The target was the copper chaperone PCu(A)C from Gammaproteobacteria.

Target sequence: MIGFSRFRVSTFLLVVLLASCVPAPEGPELTFEAAWIRAAPPGHGMTAGFGTLTNHGPDAIELVGFGSPTWADVSLHRTELVDGVSRMREVESLTVPADGSVELAPGGYHLMLMMPAGPAVPGDKVTVTMTTADGRTFLHEVPVERR

Starting binder sequence: QRRRIARRNARFAEFFHEAASMLSPEGREELIAYAKKNLKNFDALEEGDDTLYFMDVSPEDLERFREFLKEAAEKYPEFKKVLENFEEFLKELQ

A model of the two together, with the target as the first chain:
């Protein structure tokens, strides 16, 4: 009985110790870095969001949905220059390359946020949700700023 | 209904952005002056070489804007194309 109990205890301890020795996760695979949402005073029904989406993983991430619990609609838009005319259009998806990033900046991609539940004042945080083609959801806490 | 309003505002902002880009500096000033006076919560964010426009629009605002474009097109030929594009925009909203 001593050898059997020792082997079972050692096996559980080894598994627990191995799990305890595994490095903690370094954070979410997709991050929204230097992100900000333009302040929207009371009564304003629309604003924009910017930042850098960084994929820390070995596989590309295809984003297909955008949202927030505090805004009625969130969409991704892209600005294009066509024959000297700037056109802004909603896009359905965005691919963030493996070990790469995509900037959301004026003249390119940006988020449009419509119909807030309340004012978006500097210092507030907005939860922005992003969903992938393979069914994952990423949440970002994005500061509201006066810029 | 809130989502429908949100989508109308976003679609009009897309139109406005393109219209402002199509116009000469003088025509753009006329367009923006109208918006500042007549559209609720009109604002602009200038960043680099781009400008994002924000506004709220009601159906009445859309009709008033159509009348503005008609008057502008009589005085400034470049607004004729903007008016044509707005007529198509209105059809797509219905």
């Amino acid at each position: 009985m001593i050898g059997f109990s020792r082997f079972r205890v050692s096996t559980f301890l080894l598994v627990v110790l191995l799990a305890s020795c595994v490095p903690a996760p370094e954070g979410p695979e997709l991050t929204f870095e230097a992100a900000w949402i333009r302040a929207a005073p009371p009564g304003h029904g629309m604003t924009a969001g910017f930042g850098t989406l960084t994929n820390h993983g070995p596989d590309a991430i295809e984003l297909v949905g955008f949202g927030s619990p505090t805004w009625a609609d969130v969409s991704l838009h892209r600005t294009e220059l066509v024959d000297g005319v700037s056109r802004m259009r909603e896009v359905e998806s965005l691919t963030v390359p493996a070990d790469g990033s995509v900037e959301l900046a004026p003249g390119g991609y940006h988020l449009m946020l419509m119909m807030p539940a309340g004012p978006a004042v500097p210092g507030d945080k907005v939860t922005v949700t992003m969903t992938t083609a393979d069914g994952r959801t990423f949440l970002h806490e994005v500061p509201v700023e006066r810029r | 209904q809130r989502r429908r309003i949100a989508r109308r505002n976003a679609r009009f902002a897309e139109f406005f952005h393109e219209a402002a880009s199509m116009l000469s500096p003088e025509g753009r000033e006329e367009l923006i002056a109208y918006a500042k006076k007549n559209l609720k919560n009109f604002d602009a964010l200038e960043e680099g070489d781009d400008t994002l426009y924000f506004m709220d629009v009601s159906p009445e605002d859309l009709e008033r804007f159509r009348e503005f474009l008609k008057e502008a097109a009589e005085k400034y030929p470049e607004f004729k194309k903007v008016l044509e594009n707005f007529e198509e925009f209105l059809k797509e909203l219905q």

Every structure and every effect on binding described here was computed; nothing was measured in the laboratory.

The first design carried one replacement, E47L, on the binder's first strand. There the starting glutamate lay against the target's P106, a nonpolar contact that made no use of its charge. The E47L form of the binder was predicted to grip the target more tightly, and it became the incumbent. L47 kept the contact with P106 and added one with the target's F50. A likely reason is that a greasy side chain suits a proline and a phenylalanine better than a charged one does.

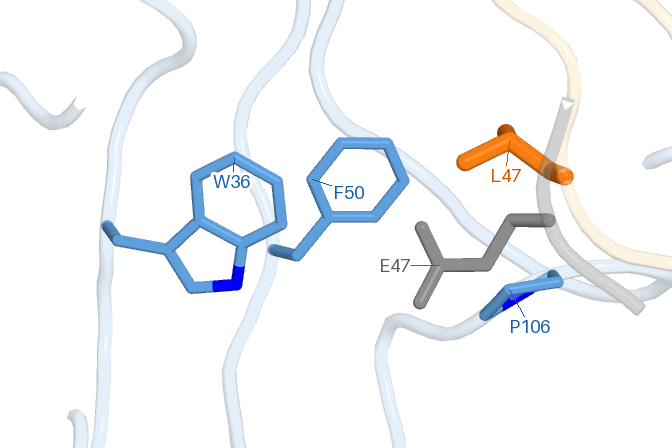
The E47L replacement, with the old side chain in gray, the new one in orange and the target's W36, F50 and P106 in blue. In every panel, a dashed line is a polar contact in that particular model; the text follows the consensus of the predictions, so the two can differ.

S21L came next, on the binder's first helix. In the incumbent, S21 hydrogen-bonded to the backbone of the target's S86 and rested against that same residue. Here's my read on S21L: probably a loss in affinity, and by the prediction a large one, so the incumbent stayed. L21 still lay against S86, but the hydrogen bond was gone. H17 also lost its contact with S86, and F54 its contact with the target's M112. Leucine cannot form the hydrogen bond that serine made, which is probably part of the cost.

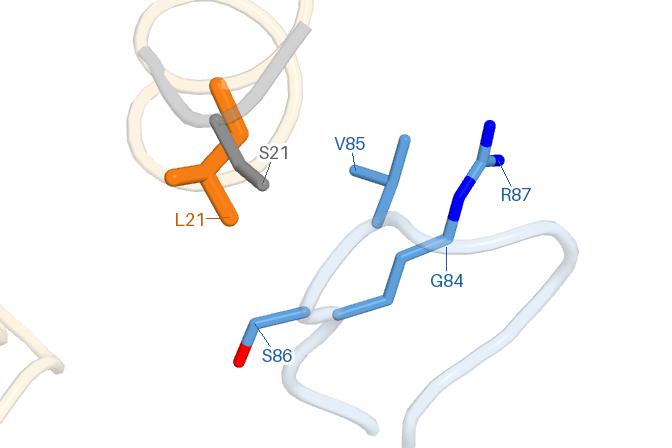
The S21L replacement beside the target's G84, V85, S86 and R87.

Two replacements were then made together, D43E and S58N. D43, on the first strand, formed a salt bridge with the target's R38, while S58, in a loop, had no steady contact with the target. The D43E and S58N pair was predicted to boost affinity for the target, and both changes were carried forward in the new incumbent. E43 kept the salt bridge and also reached the target's H44, with both a hydrogen bond and a packing contact. N58 still touched nothing on the target. There were losses as well: A44's backbone hydrogen bond to R38, and L45's contact with F50. Glutamate keeps aspartate's charge on a longer side chain, which may be what let it serve R38 and H44 together. The two changes were not tested apart, so the gain cannot be assigned to D43E alone.

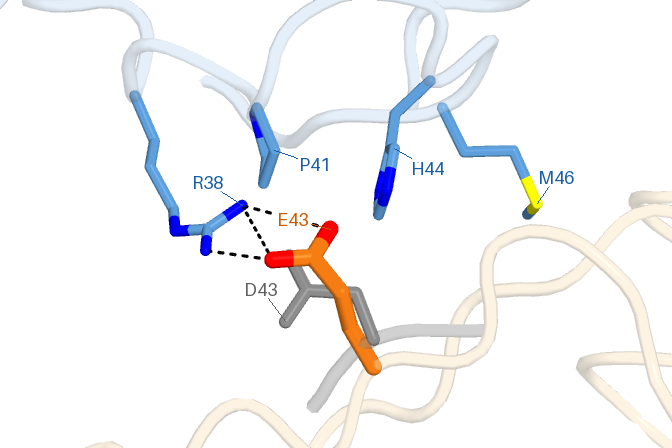
The D43E replacement beside the target's R38, P41, H44 and M46.

The next design paired N41L with L47D. N41, in the loop before the first strand, hydrogen-bonded to the target's H44 and to the backbone of G43, and lay against H44. L47 was the leucine introduced earlier, in contact with F50 and P106. With N41L and L47D, the binder may well bind the target far less avidly, according to the prediction, and the incumbent stayed. The model could not place this variant reliably, so there are no new contacts to read. Both swaps run against their surroundings: leucine gives up the hydrogen bonds of asparagine, and aspartate puts a charge back among nonpolar neighbors. Which of them did more harm is unknown.

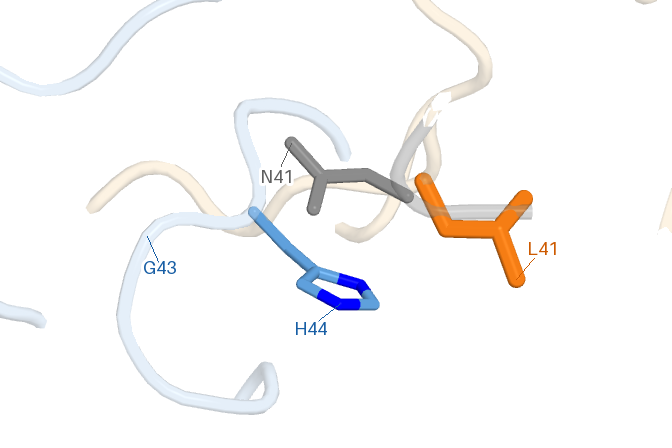
The N41L replacement, laid onto the earlier design's pose, beside the target's G43 and H44.

I5A and D56K followed. I5, near the start of the first helix, lay against the target's M115, and D56, in a loop, only grazed the target's G45. My guess, following the prediction, is that I5A with D56K weakens binding badly; the incumbent stayed. A5 kept only a faint contact with M115, while K56 settled more firmly against G45. N9 picked up M46 and F54 picked up A48, but E18 lost V85. Alanine offers a methionine much less nonpolar surface than isoleucine does, a plausible reason for the loss, although D56K may have contributed.

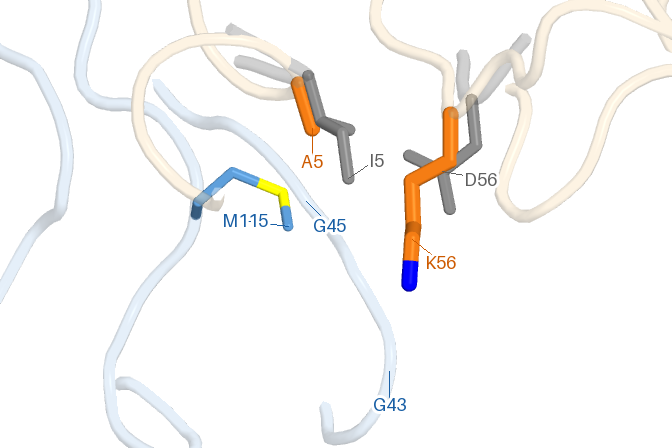
The I5A and D56K replacements, with the target's G43, G45 and M115.

Two more first-helix positions changed together in R3A and E18D. R3 hydrogen-bonded to the backbone of the target's A72. E18 formed a salt bridge with the target's R89 and lay against V85 and R87. Entry for the R3A and E18D variant of this binder. Predicted verdict: a severely impaired binder, with the incumbent kept. A3 had no steady contact with the target. D18 held on to R89 and R87 and gained a hydrogen bond to the backbone of M88, but no longer reached V85. F54 gained A48, while E14 now sat close to the target's E90, a residue of the same charge. Alanine cannot replace arginine's hydrogen bond, and that may be the larger part of the loss, but the pair does not prove it.

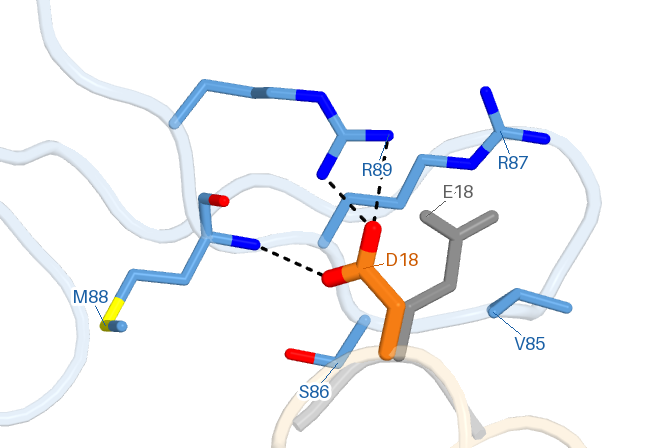
The E18D replacement beside the target's V85, S86, R87, M88 and R89.

F42L was tried alone. F42 sits in the loop next to N41 and had only a slight contact with the target's H44. The F42L form of the binder was predicted to grip the target less tightly, and the incumbent stayed. L42 had no steady contact of its own. Nearby, N41 lost its hydrogen bond to the backbone of G43 and its contact with H44, and E18 lost V85. Against that, R7 gained a contact with D73, E43 a hydrogen bond to the backbone of G45, and E46 a backbone hydrogen bond to R38. With contacts moving both ways, they do not clearly explain the result; F42 may matter mainly through its neighbors.

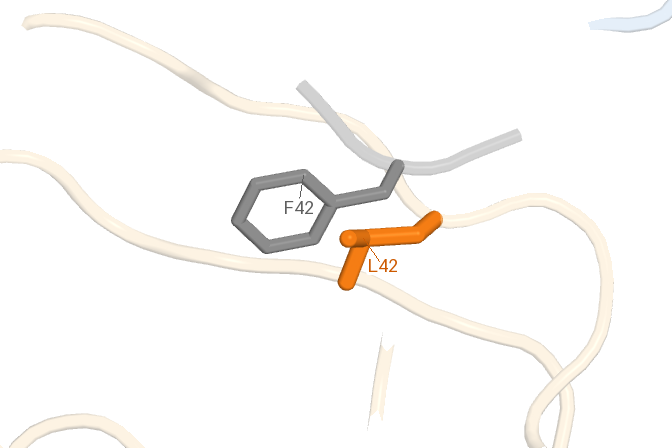
The F42L replacement, with no target residue close enough to be drawn.

The next design combined A6R on the first helix with D50L on the second strand. A6 was a small residue against the target's M114 and M115. D50 hydrogen-bonded to the backbone of G107 and lay against that glycine. Here's my read on A6R with D50L: probably a loss in affinity, and a large one as predicted. The incumbent stayed. The variant's pose was too uncertain to show what the new side chains touched. A long, charged arginine is a poor match for two methionines, and leucine cannot make the hydrogen bond of D50, so either change could have hurt.

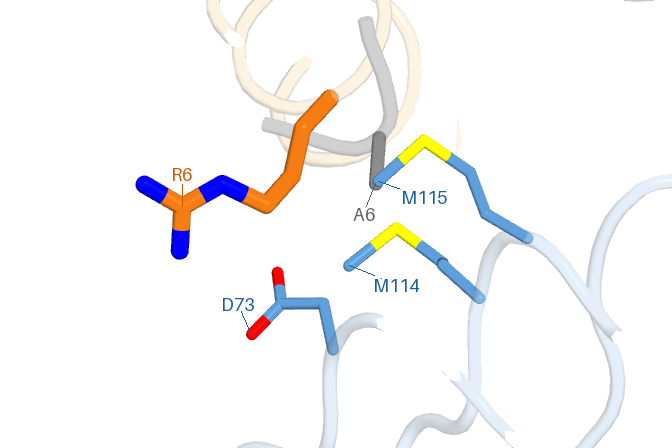
The A6R replacement beside the target's D73, M114 and M115.

I5 was revisited with I5F, again at the residue resting against M115. The I5F mutation was predicted to compromise affinity for the target, and the incumbent stayed. F5 still lay against M115, and the only contact lost was E18's with V85. The contacts say little about why. Since the smaller alanine also sat in a losing design, isoleucine's size may simply suit this spot.

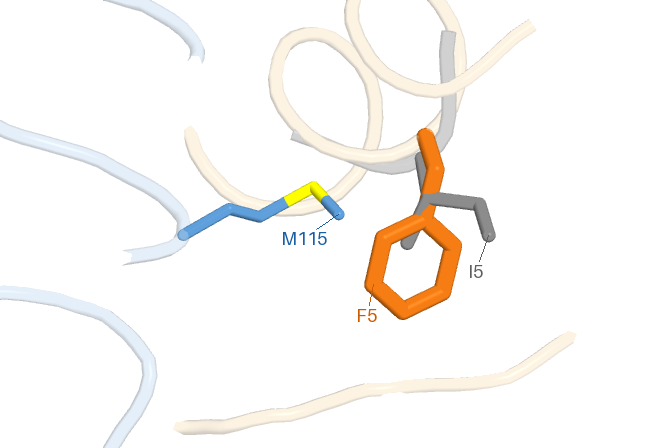
The I5F replacement beside the target's M115.

A13G and S21A came together on the first helix. A13 made light contact with the target's M46 and M88, and S21 still held its hydrogen bond to the backbone of S86. With A13G and S21A, the binder may well bind the target far less avidly, the prediction suggests, and the incumbent stayed. Neither new residue had a steady contact, and the whole binder shifted on the target. E14 lost M88, E18 lost V85, and N41 lost its bond to the backbone of G43. As with leucine, alanine at position 21 cannot make serine's hydrogen bond, which is one likely cause; the glycine may be another.

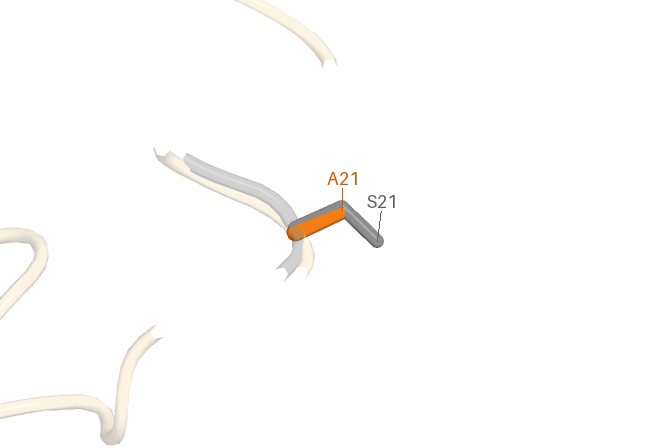
The S21A replacement, with the old binder laid onto the new pose and no target residue close enough to be drawn.

E14Y was paired with L47Q. E14, midway along the first helix, hydrogen-bonded to the target's H77 and to the backbone of E90, and lay against H77, M88 and R89. L47 covered F50 and P106. My guess, in line with the prediction, is that E14Y with L47Q weakens binding greatly; the incumbent stayed. Y14 kept its bond to H77 and its contact with M88, and gained M112, but lost R89 and E90. Q47 still touched F50 and P106. Elsewhere L52 gained M88 and F54 gained A48, while E18 lost its salt bridge with R89 and D50 its contact with G107. Tyrosine gives up a negative charge near the target's arginines, a possible reason, though the two changes cannot be separated.

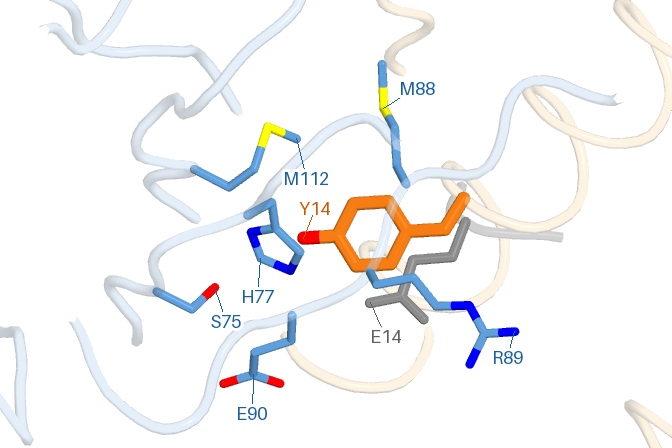
The E14Y replacement beside the target's S75, H77, M88, R89, E90 and M112.

E18R and D56L were next. E18 held its salt bridge with R89 and lay against V85 and R87; D56 grazed G45. Entry for the E18R and D56L variant of this binder. Predicted verdict: an impaired binder, and the incumbent was kept. R18 now sat close to R87, a residue of like charge, and the salt bridge with R89 was gone. L56 lay more firmly against G45. R11 gained a salt bridge with E90, R7 a contact with D73, and H17 a hydrogen bond to the backbone of S86, but D50 lost both its contacts with G107. Swapping attraction for repulsion beside the arginines probably hurt, with D56L's share unknown.

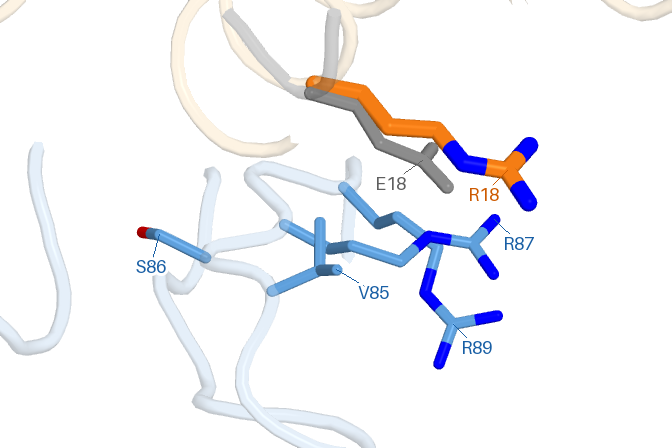
The E18R replacement beside the target's V85, S86, R87 and R89.

H17R tested the neighboring position alone. H17 hydrogen-bonded to the target's S86 and lay against S86, R87 and M88. The H17R form of the binder was predicted to grip the target far less tightly, and the incumbent stayed. The variant had no dependable pose, so its contacts cannot be described. A full positive charge beside the target's R87 is a likely problem.

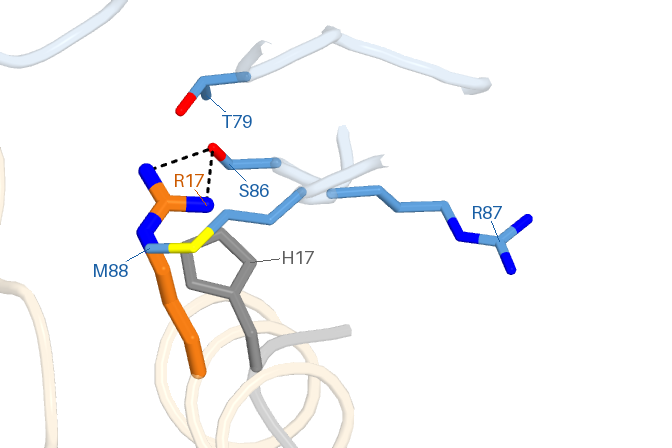
The H17R replacement beside the target's T79, S86, R87 and M88.

A10L enlarged a small residue on the first helix that touched only the target's M114. Here's my read on A10L: probably a gain in affinity, as predicted, and it became the new incumbent. L10 reached M46, H77, M112 and M114. R3 gained M115, H17 a hydrogen bond to the backbone of S86, and L45 regained F50, while I5 lost M115 and E14 its bond to the backbone of E90. The larger nonpolar side chain probably filled space among the methionines that alanine had left open.

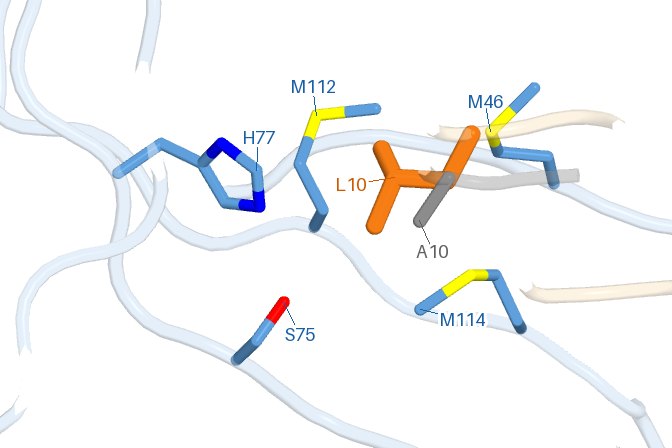
The A10L replacement beside the target's M46, S75, H77, M112 and M114.

R7Y also changed the first helix, at an arginine that formed salt bridges with the target's D73 and E90. The R7Y mutation was predicted to compromise affinity for the target, and the incumbent stayed. Y7 had no steady contact. R2 gained a hydrogen bond to the backbone of P116, but R3 lost its bond to the backbone of A72. Tyrosine carries no positive charge to pair with the two acids, the likeliest reason for the loss.

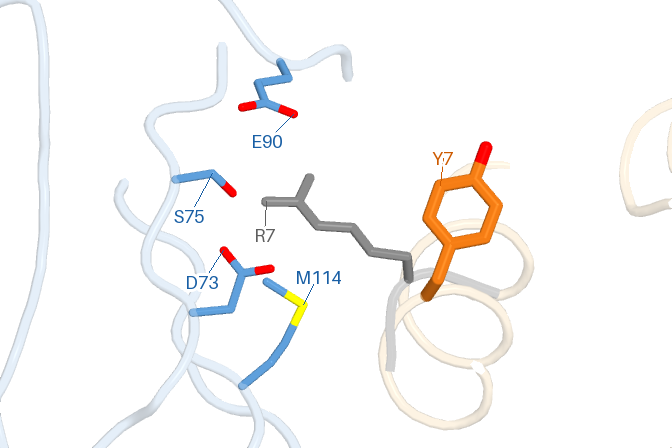
The R7Y replacement beside the target's D73, S75, E90 and M114.

The best design overall was therefore the A10L incumbent, which also carries E47L, D43E and S58N. It was predicted to bind far better than the starting binder.

Final binder sequence: QRRRIARRNLRFAEFFHEAASMLSPEGREELIAYAKKNLKNFEALELGDDTLYFMDVNPEDLERFREFLKEAAEKYPEFKKVLENFEEFLKELQ

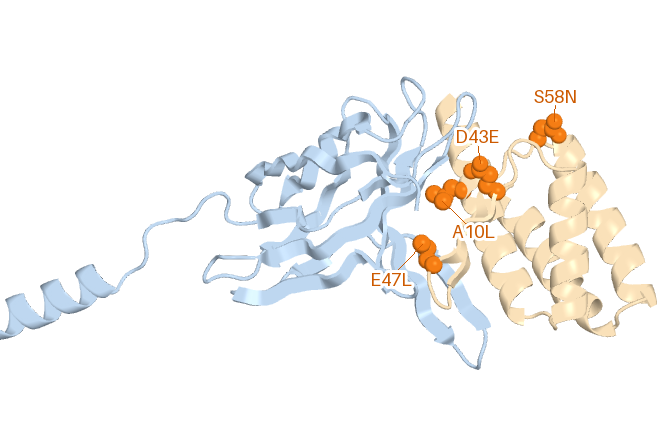
The whole final complex, with the target in pale blue, the binder in pale orange and the side chains that differ from the start as orange spheres.

What the predictions favor on this target is a first helix that matches each patch it crosses. Against the methionines M46, M112 and M114, they favor a nonpolar side chain at position 10, with leucine ahead of alanine. Isoleucine looks best at position 5, beside M115, since phenylalanine lost alone and alanine lost alongside another change. Position 6 probably wants to stay small and uncharged, though A6R was never tested alone.

Charge should oppose charge. Arginine at position 7 suits the target's acidic D73 and E90. Near R87 and R89, the predictions favor keeping glutamate at 18 and histidine at 17, and avoiding added positive charge; the evidence is cleaner at 17, because both changes at 18 came with partners. Glutamate at 14 is also worth keeping, with the same caution. Serine at 21 should stay for its hydrogen bond to the backbone of S86: leucine failed there alone, and alanine failed in a pair.

On the strands, position 47 wants a nonpolar side chain against F50 and P106. Leucine beat glutamate directly, and the polar replacements that followed lost, though in company. Glutamate at 43 can serve both R38 and H44, but its gain was shared with S58N. Asparagine at 41 and aspartate at 50 look worth keeping for their hydrogen bonds to the target's backbone, although neither was tested alone. F42 is best left in place, even though its own contact with the target is slight.